Engineer: The surface this nanobody covers is a patch of strands and loops on bacterial large ribosomal subunit protein uL24.

Target sequence: MAEKFKIKKGDKVVVLTGKDKGRSGEVLRMLRAEHRALVQGVNMVKRHTRPSSGNQGGIIEKEAPIHISNLALADPKDGKPSRVGFRTLEDGRKVRFAKRSGEVIDL

Starting binder: QLQLVESGGGLVQAGGSMRLSCAASRNIEFDVVGWHRQAPGKQRELVAKILSSLEIYADSVKGRFTISRDNTKNTVYLQMNSLKVEDTAVYYCAAARSIIDDPYWGQGTQVTVSS

Computed backbone of the complex, before any changes:
């Protein structure tokens, strides 16, 4: 019955606050102990790579963790932030749906 | 800056198919990208968009149109099937960094569906 962490790896989410507000991405990894996630294309940070023979090092970008309170499911209907609900199908399987639109979320 | 160039429009008979292309001047993999259209005397309306890998369609085109993206070519496509006369419009490509940023627009490509 706890509503925590209804977002899973593979979900499409939208950022609610901060520099990336309004950006969407797929959850790459859940960091459950920290209540954080890695989201593709979100909270990008620059890392300096070491120079190697024949190659000057460079700056690469990679995702840094973002707290899940700053994320919401992207509603399948229009991509706007939505809360997640649960619905039991006739065969007994429990599925997630976007509360905002009622659309079922496929995994 | 981002430049968008549409192509693929033209004249097609009702029931036919057409594919529009939109070439971007930079990588748009993480942008919100999509297609809008404007018929004569009407406001520009959303046709389809991609947020990450989520595809969103206007009700009037669901099941007939498919949006897609080829990130290796920085190109967005709109496959239009079972075309109707009411699909006649100028089609515009749009891209923005987020759902709250103002989009960049292409110049548009005319699609004309004749009966």

Analyst: Structures and binding outcomes here are all computed, not measured. Numbering runs sequentially along each chain, without an antibody scheme. Every mutation is in the binder, and each mutant is compared with the parent, the best design so far.

Engineer: True or false: isoleucine in place of Leu51 boosts affinity.

Analyst: False; predicted affinity stays about level. In CDR2, leucine rests against target Ser24 and Gly79, while isoleucine only grazes them and Asp78. Binder Ser52 gains a hydrogen bond and Ser53 loses one, possibly an even trade. Leucine stays.

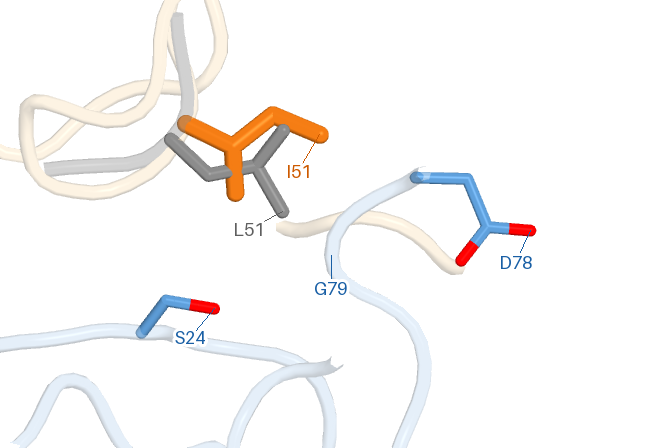
Isoleucine (orange) in place of Leu51 (gray), with target Ser24, Asp78 and Gly79 in blue. Throughout, dashed lines are the polar contacts of just the one model drawn; a bond that most other predictions lack is treated as absent in the text.

Engineer: Suppose aspartate goes in place of Arg97. Is that an upgrade?

Analyst: No, a large predicted downgrade. This CDR3 arginine's backbone hydrogen-bonds to target Arg23, and with aspartate no reliable binding arrangement emerges. Aspartate has the same backbone, so the side chain probably matters too.

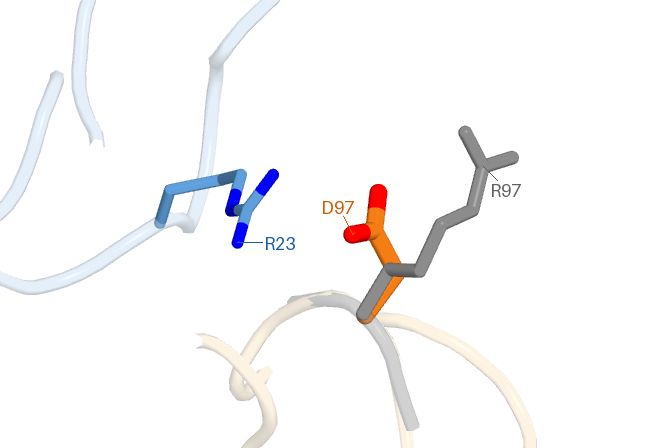
Aspartate in place of Arg97, overlaid on the parent's pose beside target Arg23.

Engineer: Tell me whether methionine in place of Ser52, with threonine in place of Ser98, gains or loses affinity.

Analyst: It loses much of its predicted affinity. Ser52 in CDR2 lies against target Ser24 and Gly25, and Ser98 in CDR3 against Gly22 and Arg23. The mutant's placement is uncertain; either larger side chain might crowd the interface.

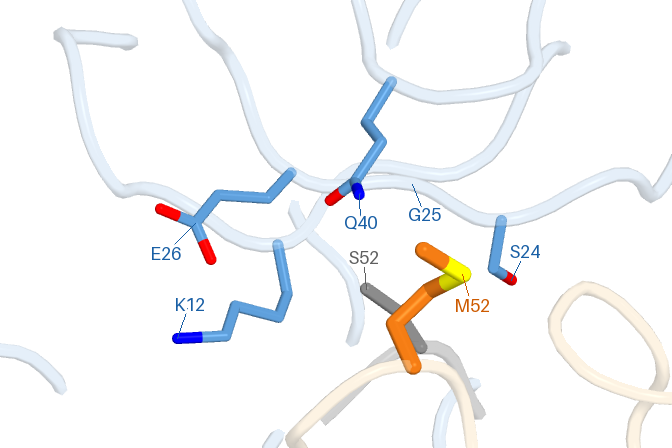
Methionine in place of Ser52, near target Lys12, Ser24 and Gly25.

Engineer: Is histidine in place of Leu51 better, worse or the same?

Analyst: Far worse, by prediction. Leucine's contacts with target Ser24 and Gly79 give way to a poorly defined complex. Since isoleucine is tolerated, this spot seems to prefer an aliphatic chain to a polar ring.

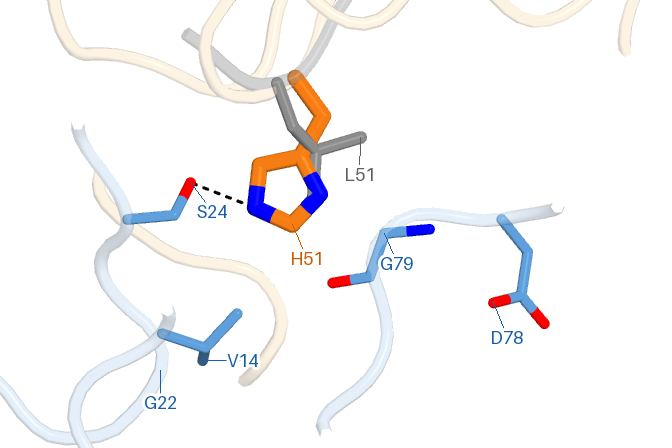
Histidine in place of Leu51, near target Ser24, Asp78 and Gly79.

Engineer: What is the net effect of tyrosine in place of Ile56 plus proline in place of Ile99?

Analyst: A large loss in modelled binding, with no dependable pose. Ile56 in CDR2 meets target Lys77 and Asp78, while Ile99 in CDR3 pairs backbone to backbone with Gly22. Proline lacks an amide hydrogen and could disrupt that pairing, but tyrosine may share the blame.

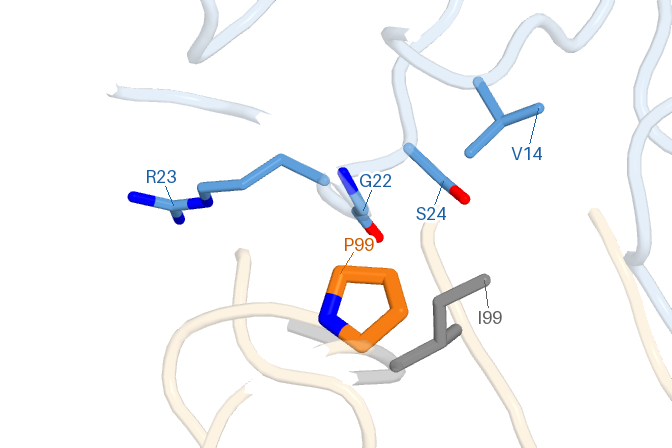
Proline in place of Ile99, overlaid on the parent's pose near target Val14 and Gly22.

Engineer: True or false: tyrosine in place of Ser98 raises affinity.

Analyst: False; predicted affinity drops sharply. Serine fits against target Gly22 and Arg23, whereas the mutant cannot be placed with confidence. There is probably too little room for a ring.

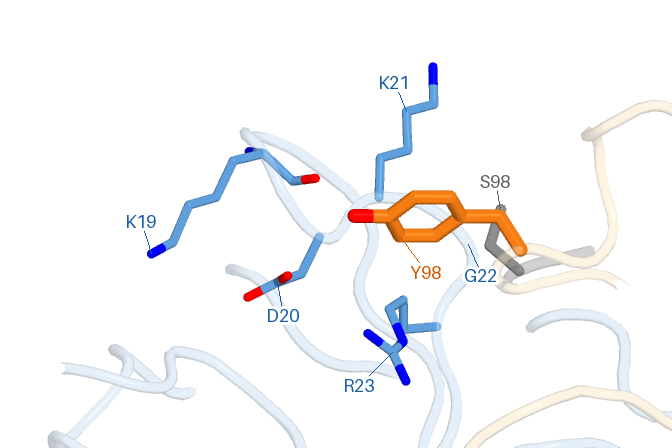
Tyrosine in place of Ser98, overlaid on the parent's pose near target Lys21, Gly22 and Arg23.

Engineer: Would tyrosine in place of Lys49, with glutamine in place of Ile100, be an upgrade?

Analyst: No, a steep predicted downgrade. Lys49 in CDR2 brushes target Asp78, and Ile100 in CDR3 leans on Lys21. The mutant has no clear docking position. Losing either the positive charge or the hydrophobic contact could be responsible.

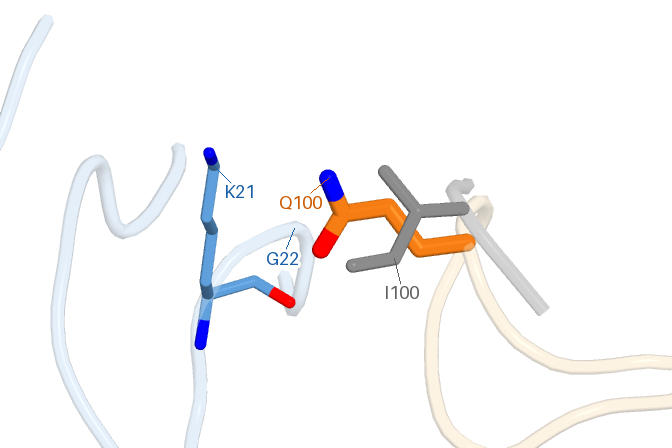
Glutamine in place of Ile100, near target Lys21 and Gly22.

Engineer: Does tyrosine in place of Phe30 gain or lose affinity?

Analyst: It gains predicted affinity and becomes the parent. Both rings sit against target Gln40 and Gly41, and this CDR1 residue keeps its backbone hydrogen bond to Arg23. Binder Ser53 loses its bond to target Lys12, so the contacts don't explain the gain.

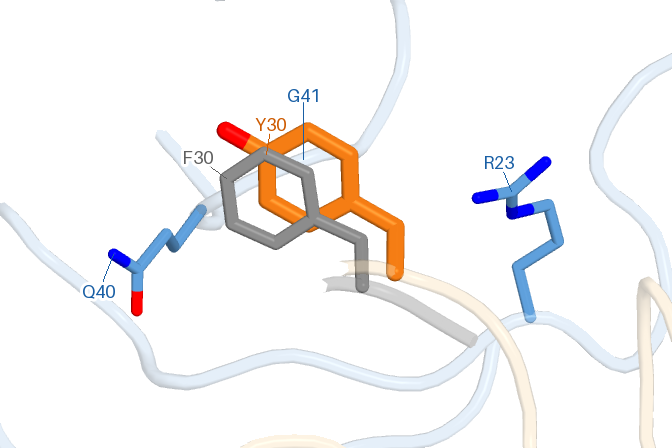
Tyrosine in place of Phe30, with target Arg23, Gln40 and Gly41.

Engineer: Is histidine in place of Glu29 better than this parent, worse or the same?

Analyst: About the same in predicted binding. This CDR1 glutamate has no lasting target contact, and histidine merely skims target Gln40, suggesting a peripheral position. Glutamate stays.

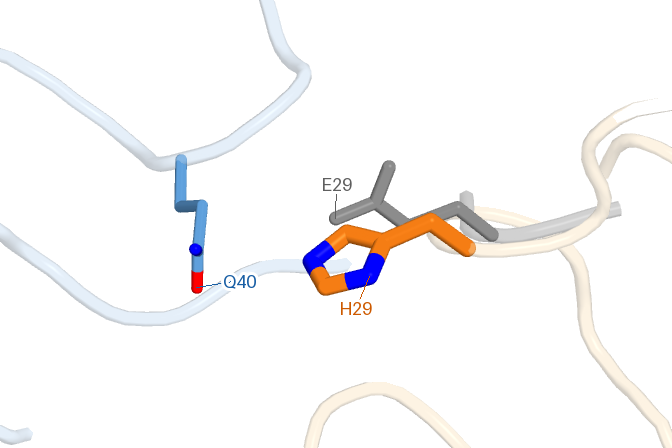
Histidine in place of Glu29, beside target Gln40.

Engineer: What is the net effect of glycine in place of Arg97?

Analyst: A heavy loss in computed binding. In this parent, arginine forms a salt bridge with target Asp20, hydrogen-bonds to the Lys19 backbone and lies against Arg23 despite their like charges. The glycine mutant has no trustworthy pose, perhaps because the long side chain anchors CDR3.

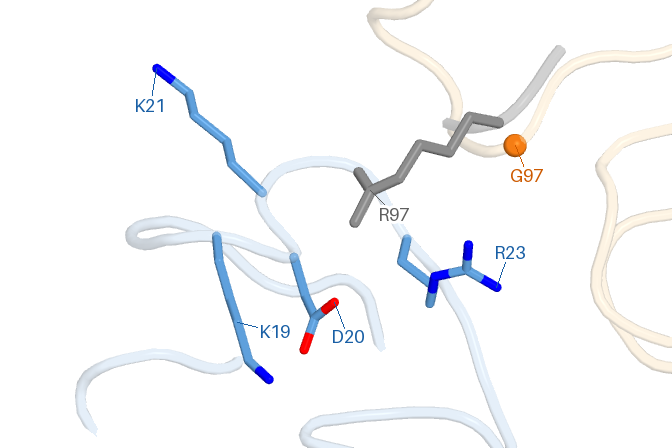
Glycine in place of Arg97, near target Lys19, Asp20 and Arg23.

Engineer: True or false: alanine in place of Ser52 boosts affinity.

Analyst: True, predicted affinity goes up, and alanine is carried forward. It keeps serine's contacts with target Ser24 and Gly25 and adds Lys12. A small nonpolar group may fit here better than a hydroxyl, which is costly to bury without a partner.

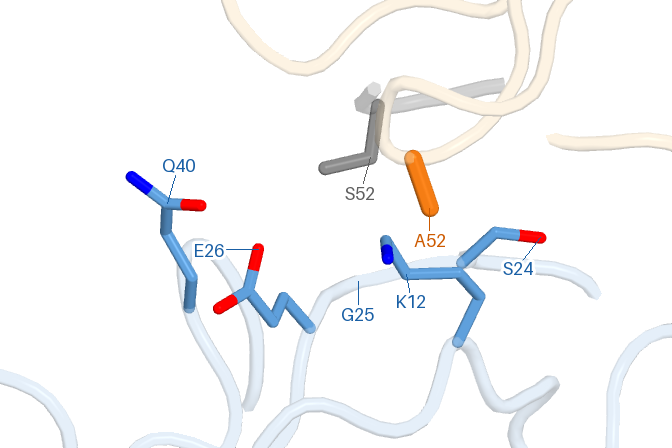
Alanine in place of Ser52, with target Lys12, Ser24 and Gly25.

Engineer: Suppose lysine goes in place of Arg97 and asparagine in place of Ile99. An upgrade?

Analyst: No, a large predicted downgrade. Both backbone hydrogen bonds survive, but position 97 stops packing against target Arg23, and position 99 against Gly22. Those bonds alone seem insufficient, though this pair cannot show which mutation costs more.

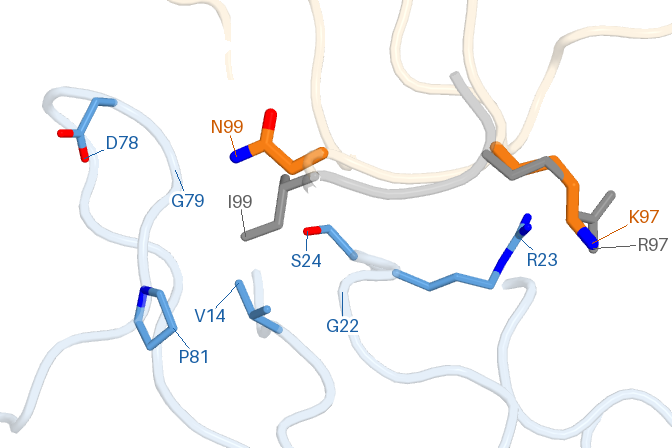
Lysine in place of Arg97 and asparagine in place of Ile99, near target Gly22, Arg23 and Pro81.

Engineer: Tell me whether isoleucine in place of Val32, with leucine in place of Ile100, gains or loses affinity.

Analyst: It gains predicted affinity, and both mutations join the parent. In CDR1, valine has no consistent contact, while isoleucine just reaches target Ser24. Leu100 keeps its predecessor's contacts with target Lys21 and Gly22. Binder Ser98 gains hydrogen bonds to the backbones of those two residues, and binder Arg97 trades its bond to target Arg23 for one to the Gly41 backbone. CDR3 may be better seated, but neither mutation can be credited alone.

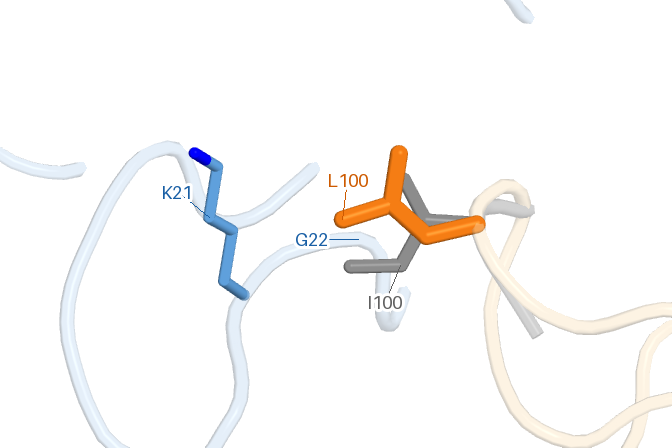
Leucine in place of Ile100, with target Lys21 and Gly22.

Engineer: Is asparagine in place of Ile99, by itself, better, worse or the same?

Analyst: Far worse in predicted binding. Asparagine keeps the backbone bond and packing with target Gly22 but loses isoleucine's contact with Pro81. The new hydrogen bonds from binder Arg97 and Ser98 also vanish, although binder Tyr30 and Arg97 regain backbone bonds to target Arg23. A hydrophobic side chain here probably helps position the loop.

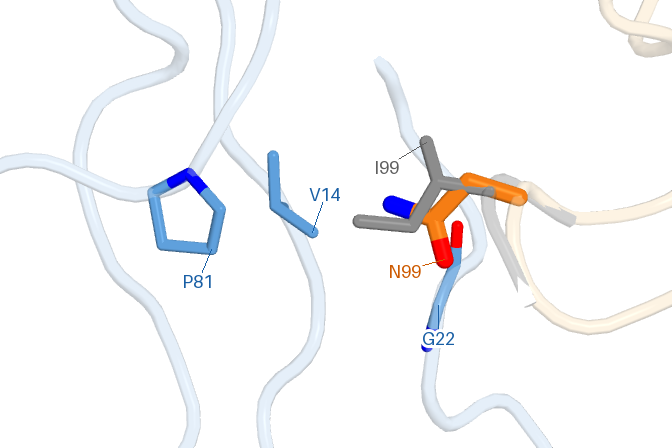
Asparagine in place of Ile99, near target Val14, Gly22 and Pro81.

Engineer: What is the net effect of alanine in place of Ser98?

Analyst: A large predicted loss. Serine hydrogen-bonds to the backbones of target Lys21 and Gly22; without its hydroxyl, the binder's placement becomes doubtful. Since tyrosine also fares badly, the site seems to need both small size and a hydrogen-bonding group.

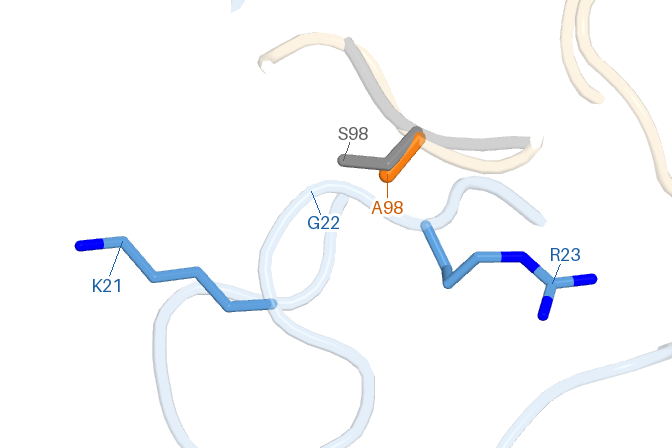
Alanine in place of Ser98, near target Lys21, Gly22 and Arg23.

Engineer: True or false: serine in place of Asp101 raises affinity.

Analyst: False; predicted affinity falls steeply. Neither residue holds a contact with the target, yet binder Arg97 loses its hydrogen bond to target Gly41, and Ser98 its bonds to target Lys21 and Gly22. Aspartate may support CDR3's shape from within.

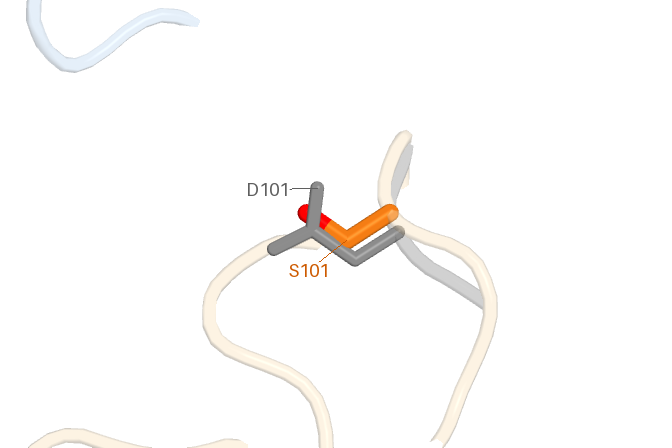
Serine in place of Asp101, with no target residue close enough to draw.

Engineer: Which design is best overall?

Analyst: The one carrying Tyr30, Ile32, Ala52 and Leu100. It is predicted to bind far better than the start, with a confidently modelled interface.

Its sequence: QLQLVESGGGLVQAGGSMRLSCAASRNIEYDIVGWHRQAPGKQRELVAKILASLEIYADSVKGRFTISRDNTKNTVYLQMNSLKVEDTAVYYCAAARSILDDPYWGQGTQVTVSS

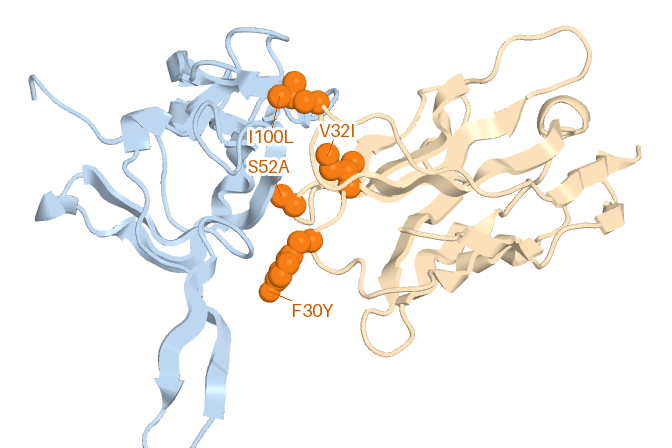
The final complex, with the target pale blue, the binder pale orange and side chains that differ from the start as orange spheres.

Engineer: What does this target want from a binder?

Analyst: The predictions favor a CDR3 fitted closely along target Lys21 to Arg23: arginine at 97, serine at 98 for hydrogen bonds to the target's backbone, hydrophobic isoleucine at 99 and an aliphatic residue at 100. They also favor keeping Asp101, apparently as indirect support.

In CDR2, they favor an aliphatic side chain at 51 and a small one, preferably alanine, at 52. Binder Leu54 covers target Lys12, Ala74 and Pro76, and Ile56 covers Lys77 and Asp78, though neither is varied alone. In CDR1, they prefer tyrosine at 30, against target Gln40 and Gly41.

They argue against histidine at 51, aspartate or glycine at 97, a ring or a missing hydroxyl at 98, asparagine at 99 and serine at 101.